A minibinder for the ribosomal silencing factor RsfS, step by step

The starting design was a 74-residue minibinder that rested its third and fourth helices against RsfS, the ribosomal silencing factor from Legionellales.

Target sequence: MSEQPLLLKKLVKALDDNQAIDIVTINVTQQTSVTDYMVICSGRSSRHVKAIAELVIEKMKAEGLKALSQNGLETGEWVLVDFGDFVLHVMLADIRSFYNLEGLWQNPSNN

Starting binder: MYEELRKLIEKLENEEERKAGLSGIDKLEKNKDNPQYADTVDKAADPLDKMIEEGASAREALIVIAAYTQFLPQ

Binder helix 3 lay against the target's W78, F98 and Y99. Helix 4 ran across the target's strands and its loop at V34, reaching the helical stretch around W105. All structures and binding effects here came from computation, not measurement. Each step changed the template, meaning the best design so far. Residues below are the binder's unless marked as the target's.

The first step was A56H, in a loop where alanine only grazed the target's N71. The predicted consequence was weakened binding. Histidine rested against N71, and R59 settled against the target's D82, so the contacts did not explain the loss. The starting design remained the template.

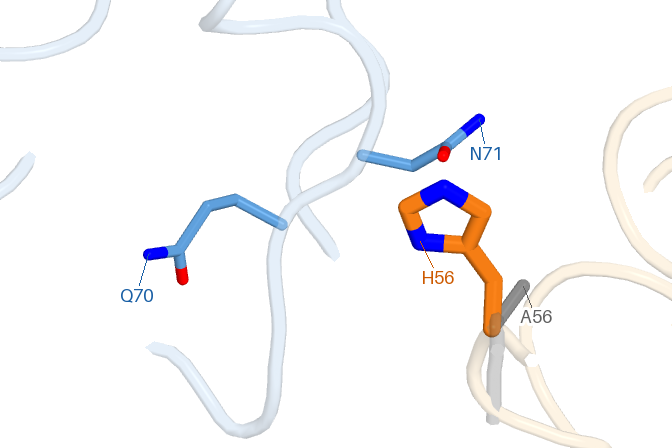
A56H beside the target's Q70 and N71, with the old side chain in gray, the new one in orange and target residues in blue. In every panel, a dashed line is a polar contact in that particular model; a bond that most other predictions lack is treated as absent in the text.

F71N replaced a phenylalanine that lay on the target's P108, in the loop after helix 4. With this change, the binder was predicted to bind about as before. Asparagine reached the same proline, suggesting that an aromatic ring was unnecessary here. The change was not kept.

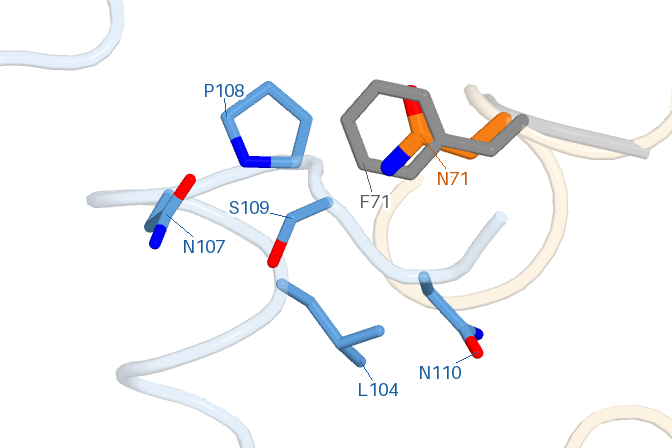
F71N with the target's L104, N107 and P108.

A66V enlarged a helix 4 alanine that just brushed the target's T32, V34 and W105. With valine adopted, the target was expected to be held more tightly. V66 sat against the target's T32, and R59 against its D82. The two extra methyl groups probably filled space that alanine had left open. This design became the template.

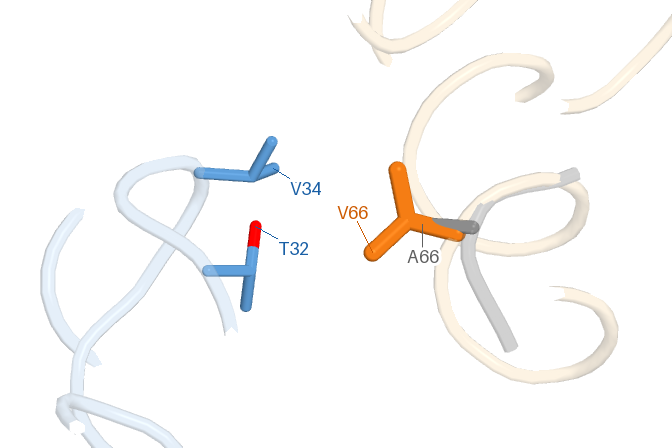
A66V with the target's T32 and V34.

R59K altered a helix 4 arginine that lay against the target's D82, formed a salt bridge with it, and hydrogen-bonded to the target backbone at V34 and G84. Carrying lysine, the binder formed a far weaker predicted interaction than the template. Only the salt bridge survived. Charge alone was apparently insufficient: arginine's flat guanidinium group can donate hydrogen bonds to several spaced partners, an arrangement that lysine's single amine struggles to copy. R59 stayed.

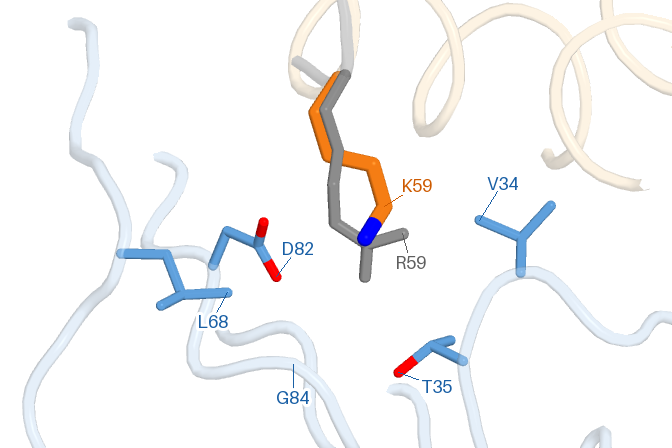
R59K with the target's V34, D82 and G84.

V66F put an aromatic ring where valine met the target's T32. Applied to the template, it was predicted to be roughly neutral for binding. Phenylalanine touched the target's V28, T32, M38 and W105. There was evidently room for it, but the wider contact brought no clear gain, and valine was retained.

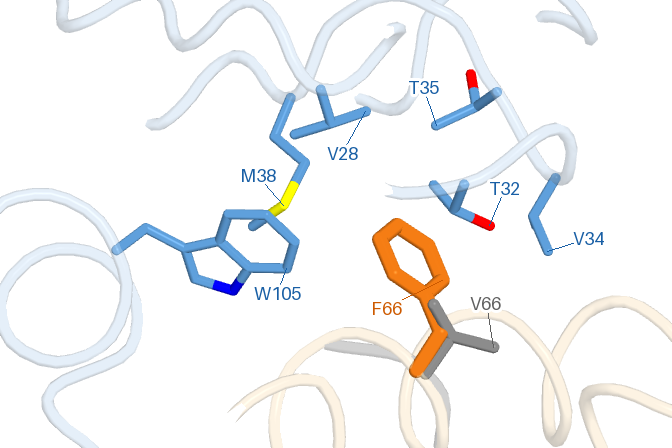
V66F with the target's V28, T32, M38 and W105.

M51G removed a helix 3 side chain that hardly touched the target's N71. The computed consequence was greatly weakened binding. Glycine was similarly peripheral, and E60 no longer rested on that target residue, a small difference for so large a loss. Glycine's flexibility may have destabilized the helix, or methionine may have supported the binder's own packing. The change was dropped.

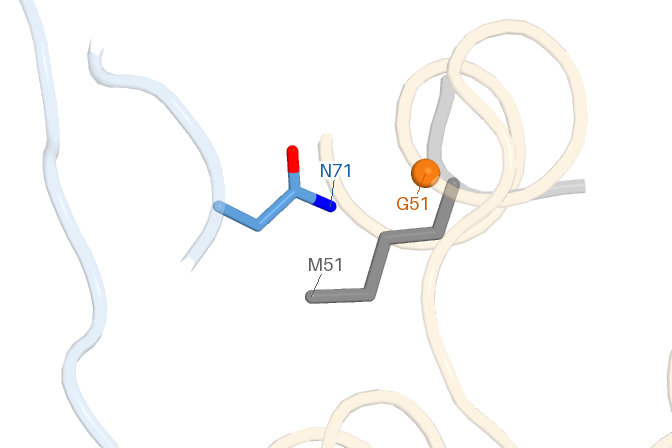
M51G near the target's N71.

R59Y exchanged the arginine linking the target's V34, D82 and G84 for tyrosine. The binder was now predicted to bind far less readily, and no reliable bound arrangement emerged. A neutral ring with one hydroxyl presumably could replace neither the salt bridge nor the pair of backbone bonds. The template stood.

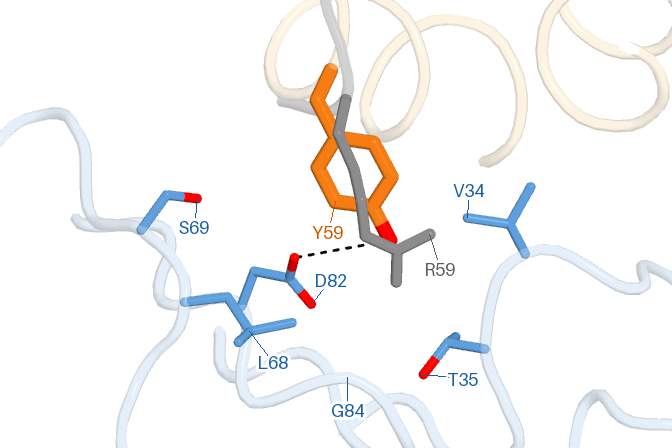
R59Y with the target's V34, D82 and G84.

D46N neutralized a helix 3 aspartate that, in this template, both touched and hydrogen-bonded to the target's Y99. Were it adopted, the predicted hold on the target would be weaker. Asparagine scarcely met Y99, while E60 and V66 lost their packing against the target's N71 and T32, respectively. A carboxylate accepts hydrogen bonds more strongly than an amide, which may explain why aspartate suited the tyrosine hydroxyl. D46 stayed.

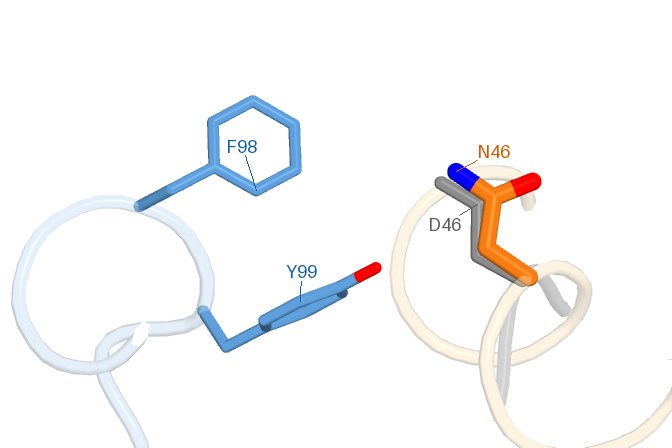
D46N with the target's F98 and Y99.

E60D shortened a helix 4 glutamate that lay against the target's S69 and N71 and hydrogen-bonded to both. Carrying aspartate, the binder roughly matched the template in predicted binding. D60 kept the bond to the target's S69 and touched its L80, but brought a negative charge close to its D82. Gains and losses may have cancelled, and the change was not kept.

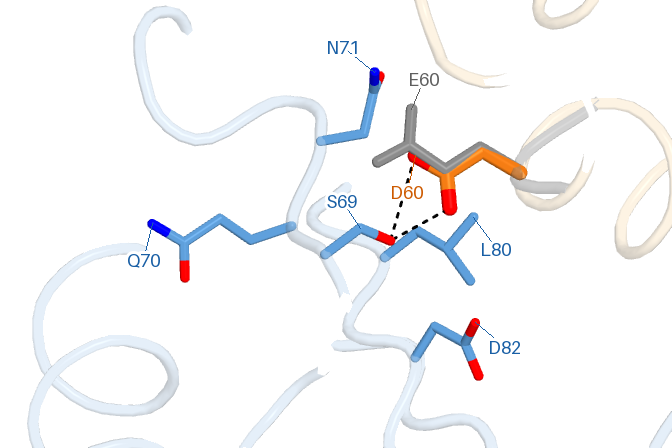
E60D with the target's S69, N71, L80 and D82.

R59W placed tryptophan where arginine bridged the target's D82 and the backbone of its V34 and G84. It was predicted to be severely detrimental to binding, and the binder's position became uncertain. A bulky, uncharged indole with one hydrogen-bond donor was probably a poor match for this cluster of oxygen atoms. The change was discarded.

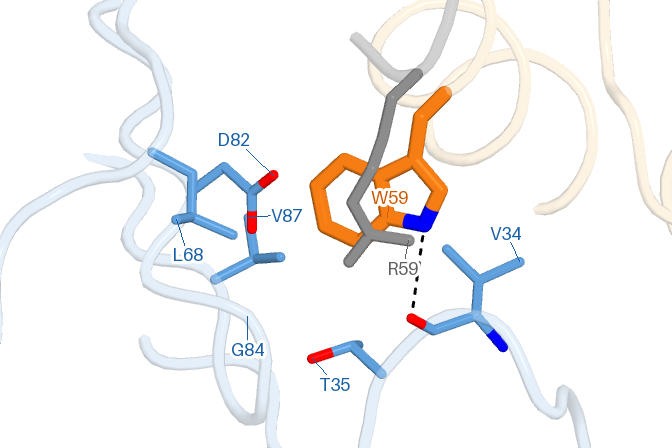
R59W with the target's V34, D82 and G84.

Y68S trimmed a helix 4 tyrosine that leaned on the target's L101 and L104 and hydrogen-bonded to the target backbone at Y99. The predicted consequence was much weaker binding. Serine made no lasting contact, and the binder shifted. I63 and V64 found the target's M38 and W78, but K43 and D46 lost contacts around its F98 and Y99. Tyrosine probably fixed the binder's placement by covering the leucines while reaching the backbone with its hydroxyl. It was retained.

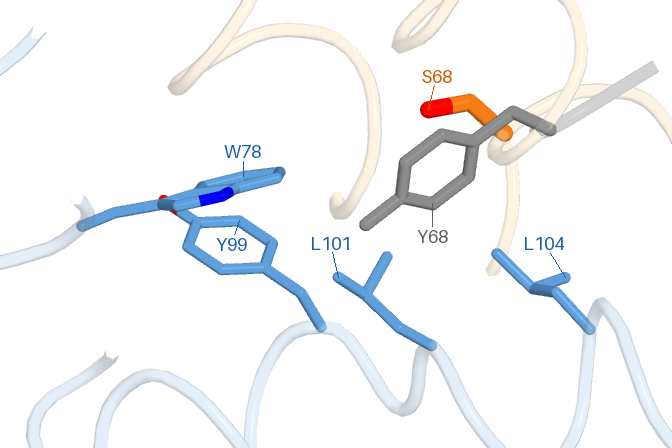
Y68S with the target's Y99, L101 and L104.

L62R introduced a charge on helix 4, where leucine lay against the target's V34. So altered, the binder was expected to bind far less readily. R62 still touched that valine, as V66 now did, and Q70 bonded to the target backbone at Q31. However, R59 lost both backbone bonds and its packing on the target's D82. A second arginine one helical turn away may have crowded or repelled it. L62 stayed.

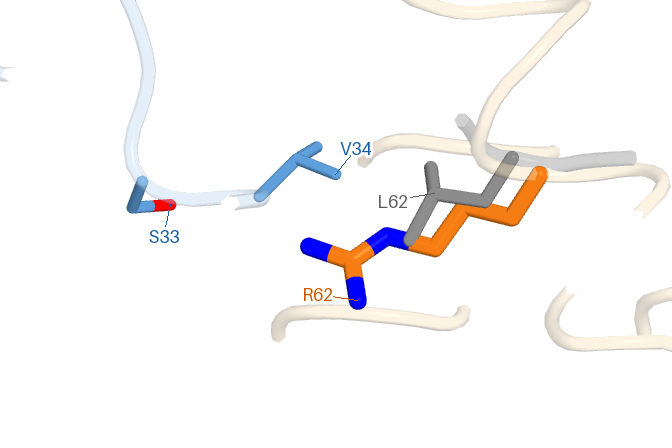
L62R with the target's S33 and V34.

R59E reversed the charge of the residue paired with the target's D82 and bonded to its backbone at V34 and G84. Should glutamate be adopted, the target was predicted to be held far more weakly. No dependable placement was found. Glutamate would likely repel the aspartate, and it had no hydrogen to donate to backbone carbonyls. The template was unchanged.

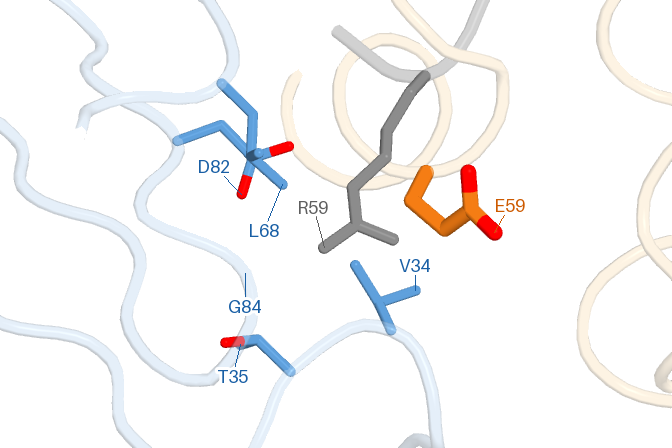
R59E with the target's V34, D82 and G84.

P47A replaced a helix 3 proline that touched the target's W78. Carrying alanine, the binder formed a stronger predicted interaction than the template. A47 met both W78 and Y99 of the target. K50 gained a hydrogen bond to the target's Y99 and Q70 one to its Q31 backbone, though E60 lost packing on its S69. Proline lacks the backbone NH that helices use, so alanine may have let this helix settle better against the two rings. The design, with A66V+P47A, became the template.

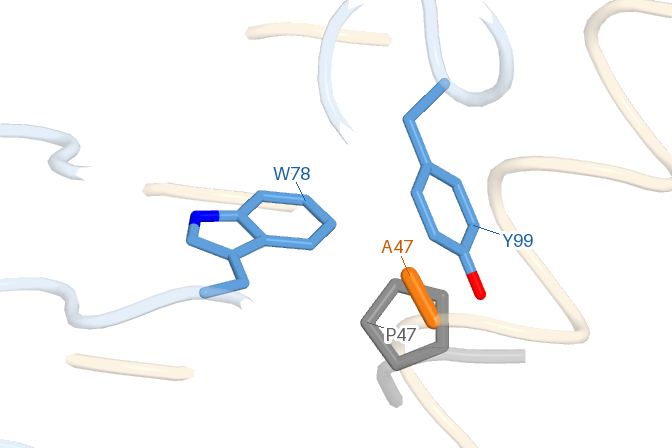
P47A with the target's W78 and Y99.

A67I enlarged a helix 4 alanine whose backbone hydrogen-bonded to the target's W105. It was predicted to be detrimental to binding. Isoleucine preserved the bond and reached the target's M38, but T40 lost contact with the target's L104. Extra bulk at this close approach may have nudged the partners apart elsewhere. Alanine was kept.

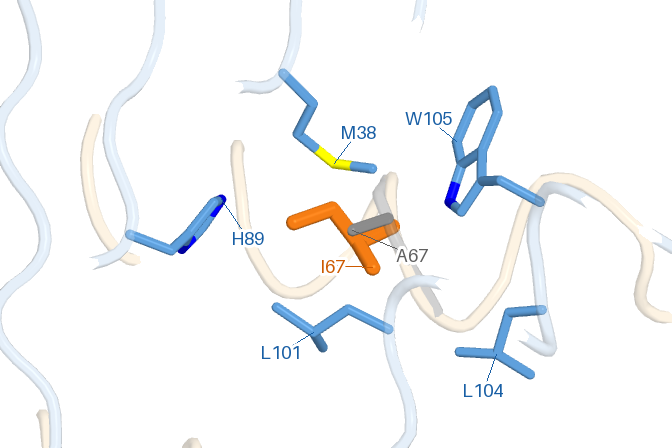
A67I with the target's M38, L104 and W105.

F71I replaced the loop phenylalanine, which by now touched the target's Q31, L104, W105 and P108. The computed consequence was essentially preserved binding. Isoleucine only skimmed the target's L104. A67 traded its bond to the target's W105 for packing, while T40 and E60 also lost contact. As with asparagine, the result suggested that the ring mattered less than its contacts implied. The template stood.

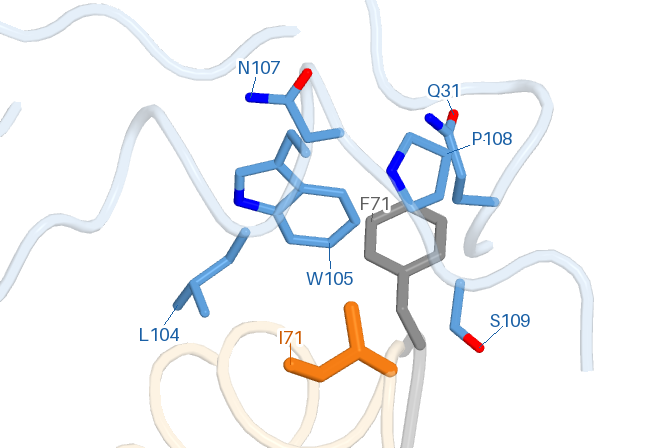
F71I with the target's Q31, L104, W105 and P108.

E60I made a hydrophobic residue of the glutamate that hydrogen-bonded to the target's S69 and rested on its N71. The binder was now predicted to bind more readily. Isoleucine lay across the target's S69, Q70 and L80. Y37, M51 and E54 gained contacts with the target's N111, W78 and N71, respectively, while Q70 of the binder lost its bond to the target's Q31. Unlike either acid, isoleucine could cover this strand surface without burying a charge near the target's D82, which probably outweighed the lost hydrogen bonds. E60I joined the template.

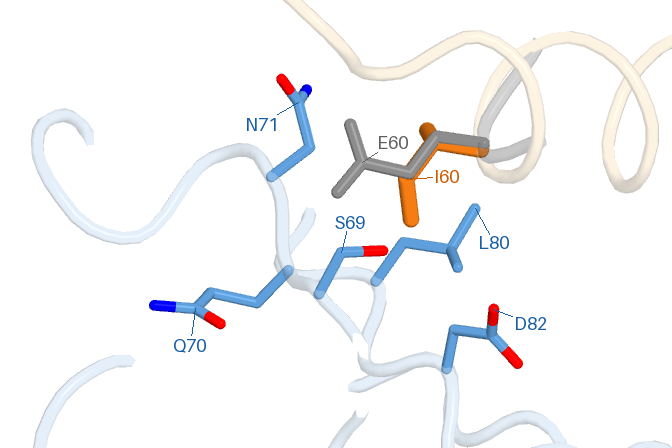
E60I with the target's S69, Q70, L80 and D82.

E54H changed the helix 3 glutamate that now hydrogen-bonded to the target's N71. Were histidine adopted, the target was expected to be held about as tightly. H54 bonded to that asparagine through its backbone, and M51 both bonded to it and lay against it. These contacts may have compensated for glutamate's. The change was not carried forward.

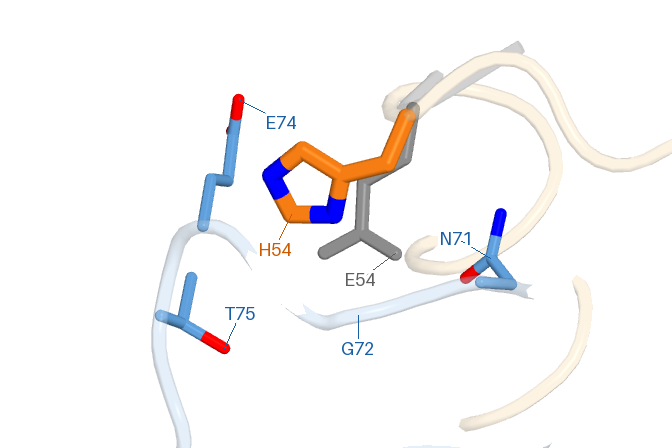
E54H with the target's N71, G72 and E74.

A67Y put a large ring on the alanine whose backbone bonded to the target's W105. Carrying it, the binder formed a weaker predicted interaction than the template. Tyrosine kept the bond and touched the target's M38, H89, L101 and W105, and V66 and Q70 also gained contacts. Yet I63 came away from the target's L80. As with isoleucine, added bulk seemed to disturb the fit elsewhere, so alanine stayed.

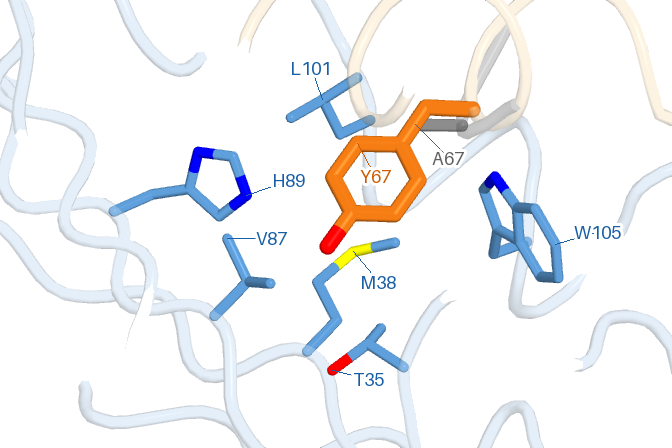
A67Y with the target's M38, H89, L101 and W105.

The best design overall carried A66V+P47A+E60I. Its predicted binding was far better than that of the starting design, and its interface was modelled with confidence.

Final binder: MYEELRKLIEKLENEEERKAGLSGIDKLEKNKDNPQYADTVDKAADALDKMIEEGASARIALIVIVAYTQFLPQ

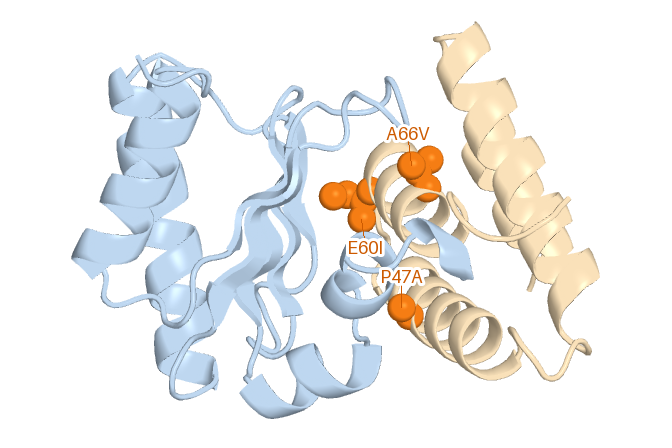
The whole final complex, with the target in pale blue, the binder in pale orange and the side chains changed from the start as orange spheres.

Against this target, the predictions favored two anchors on binder helix 4: arginine at 59, engaging the target's D82 and its backbone at V34 and G84, and tyrosine at 68, covering the target's L101 and L104 and bonding to its Y99 backbone. Between them, they favored hydrophobic side chains of suitable size: isoleucine at 60, leucine at 62, valine or phenylalanine at 66, and a small alanine at 67. I63 also lay on the target's strands but was never varied. On helix 3, they favored aspartate at 46 and alanine at 47, facing the target's Y99 and W78, with methionine retained at 51. Positions 54 and 71 tolerated the alternatives tried.

The predictions argued against replacing R59, even with lysine, and against shrinking Y68. They also disfavored arginine at 62, glycine at 51, asparagine at 46, histidine at 56 and extra bulk at 67, where reaching more of the target did not improve predicted binding.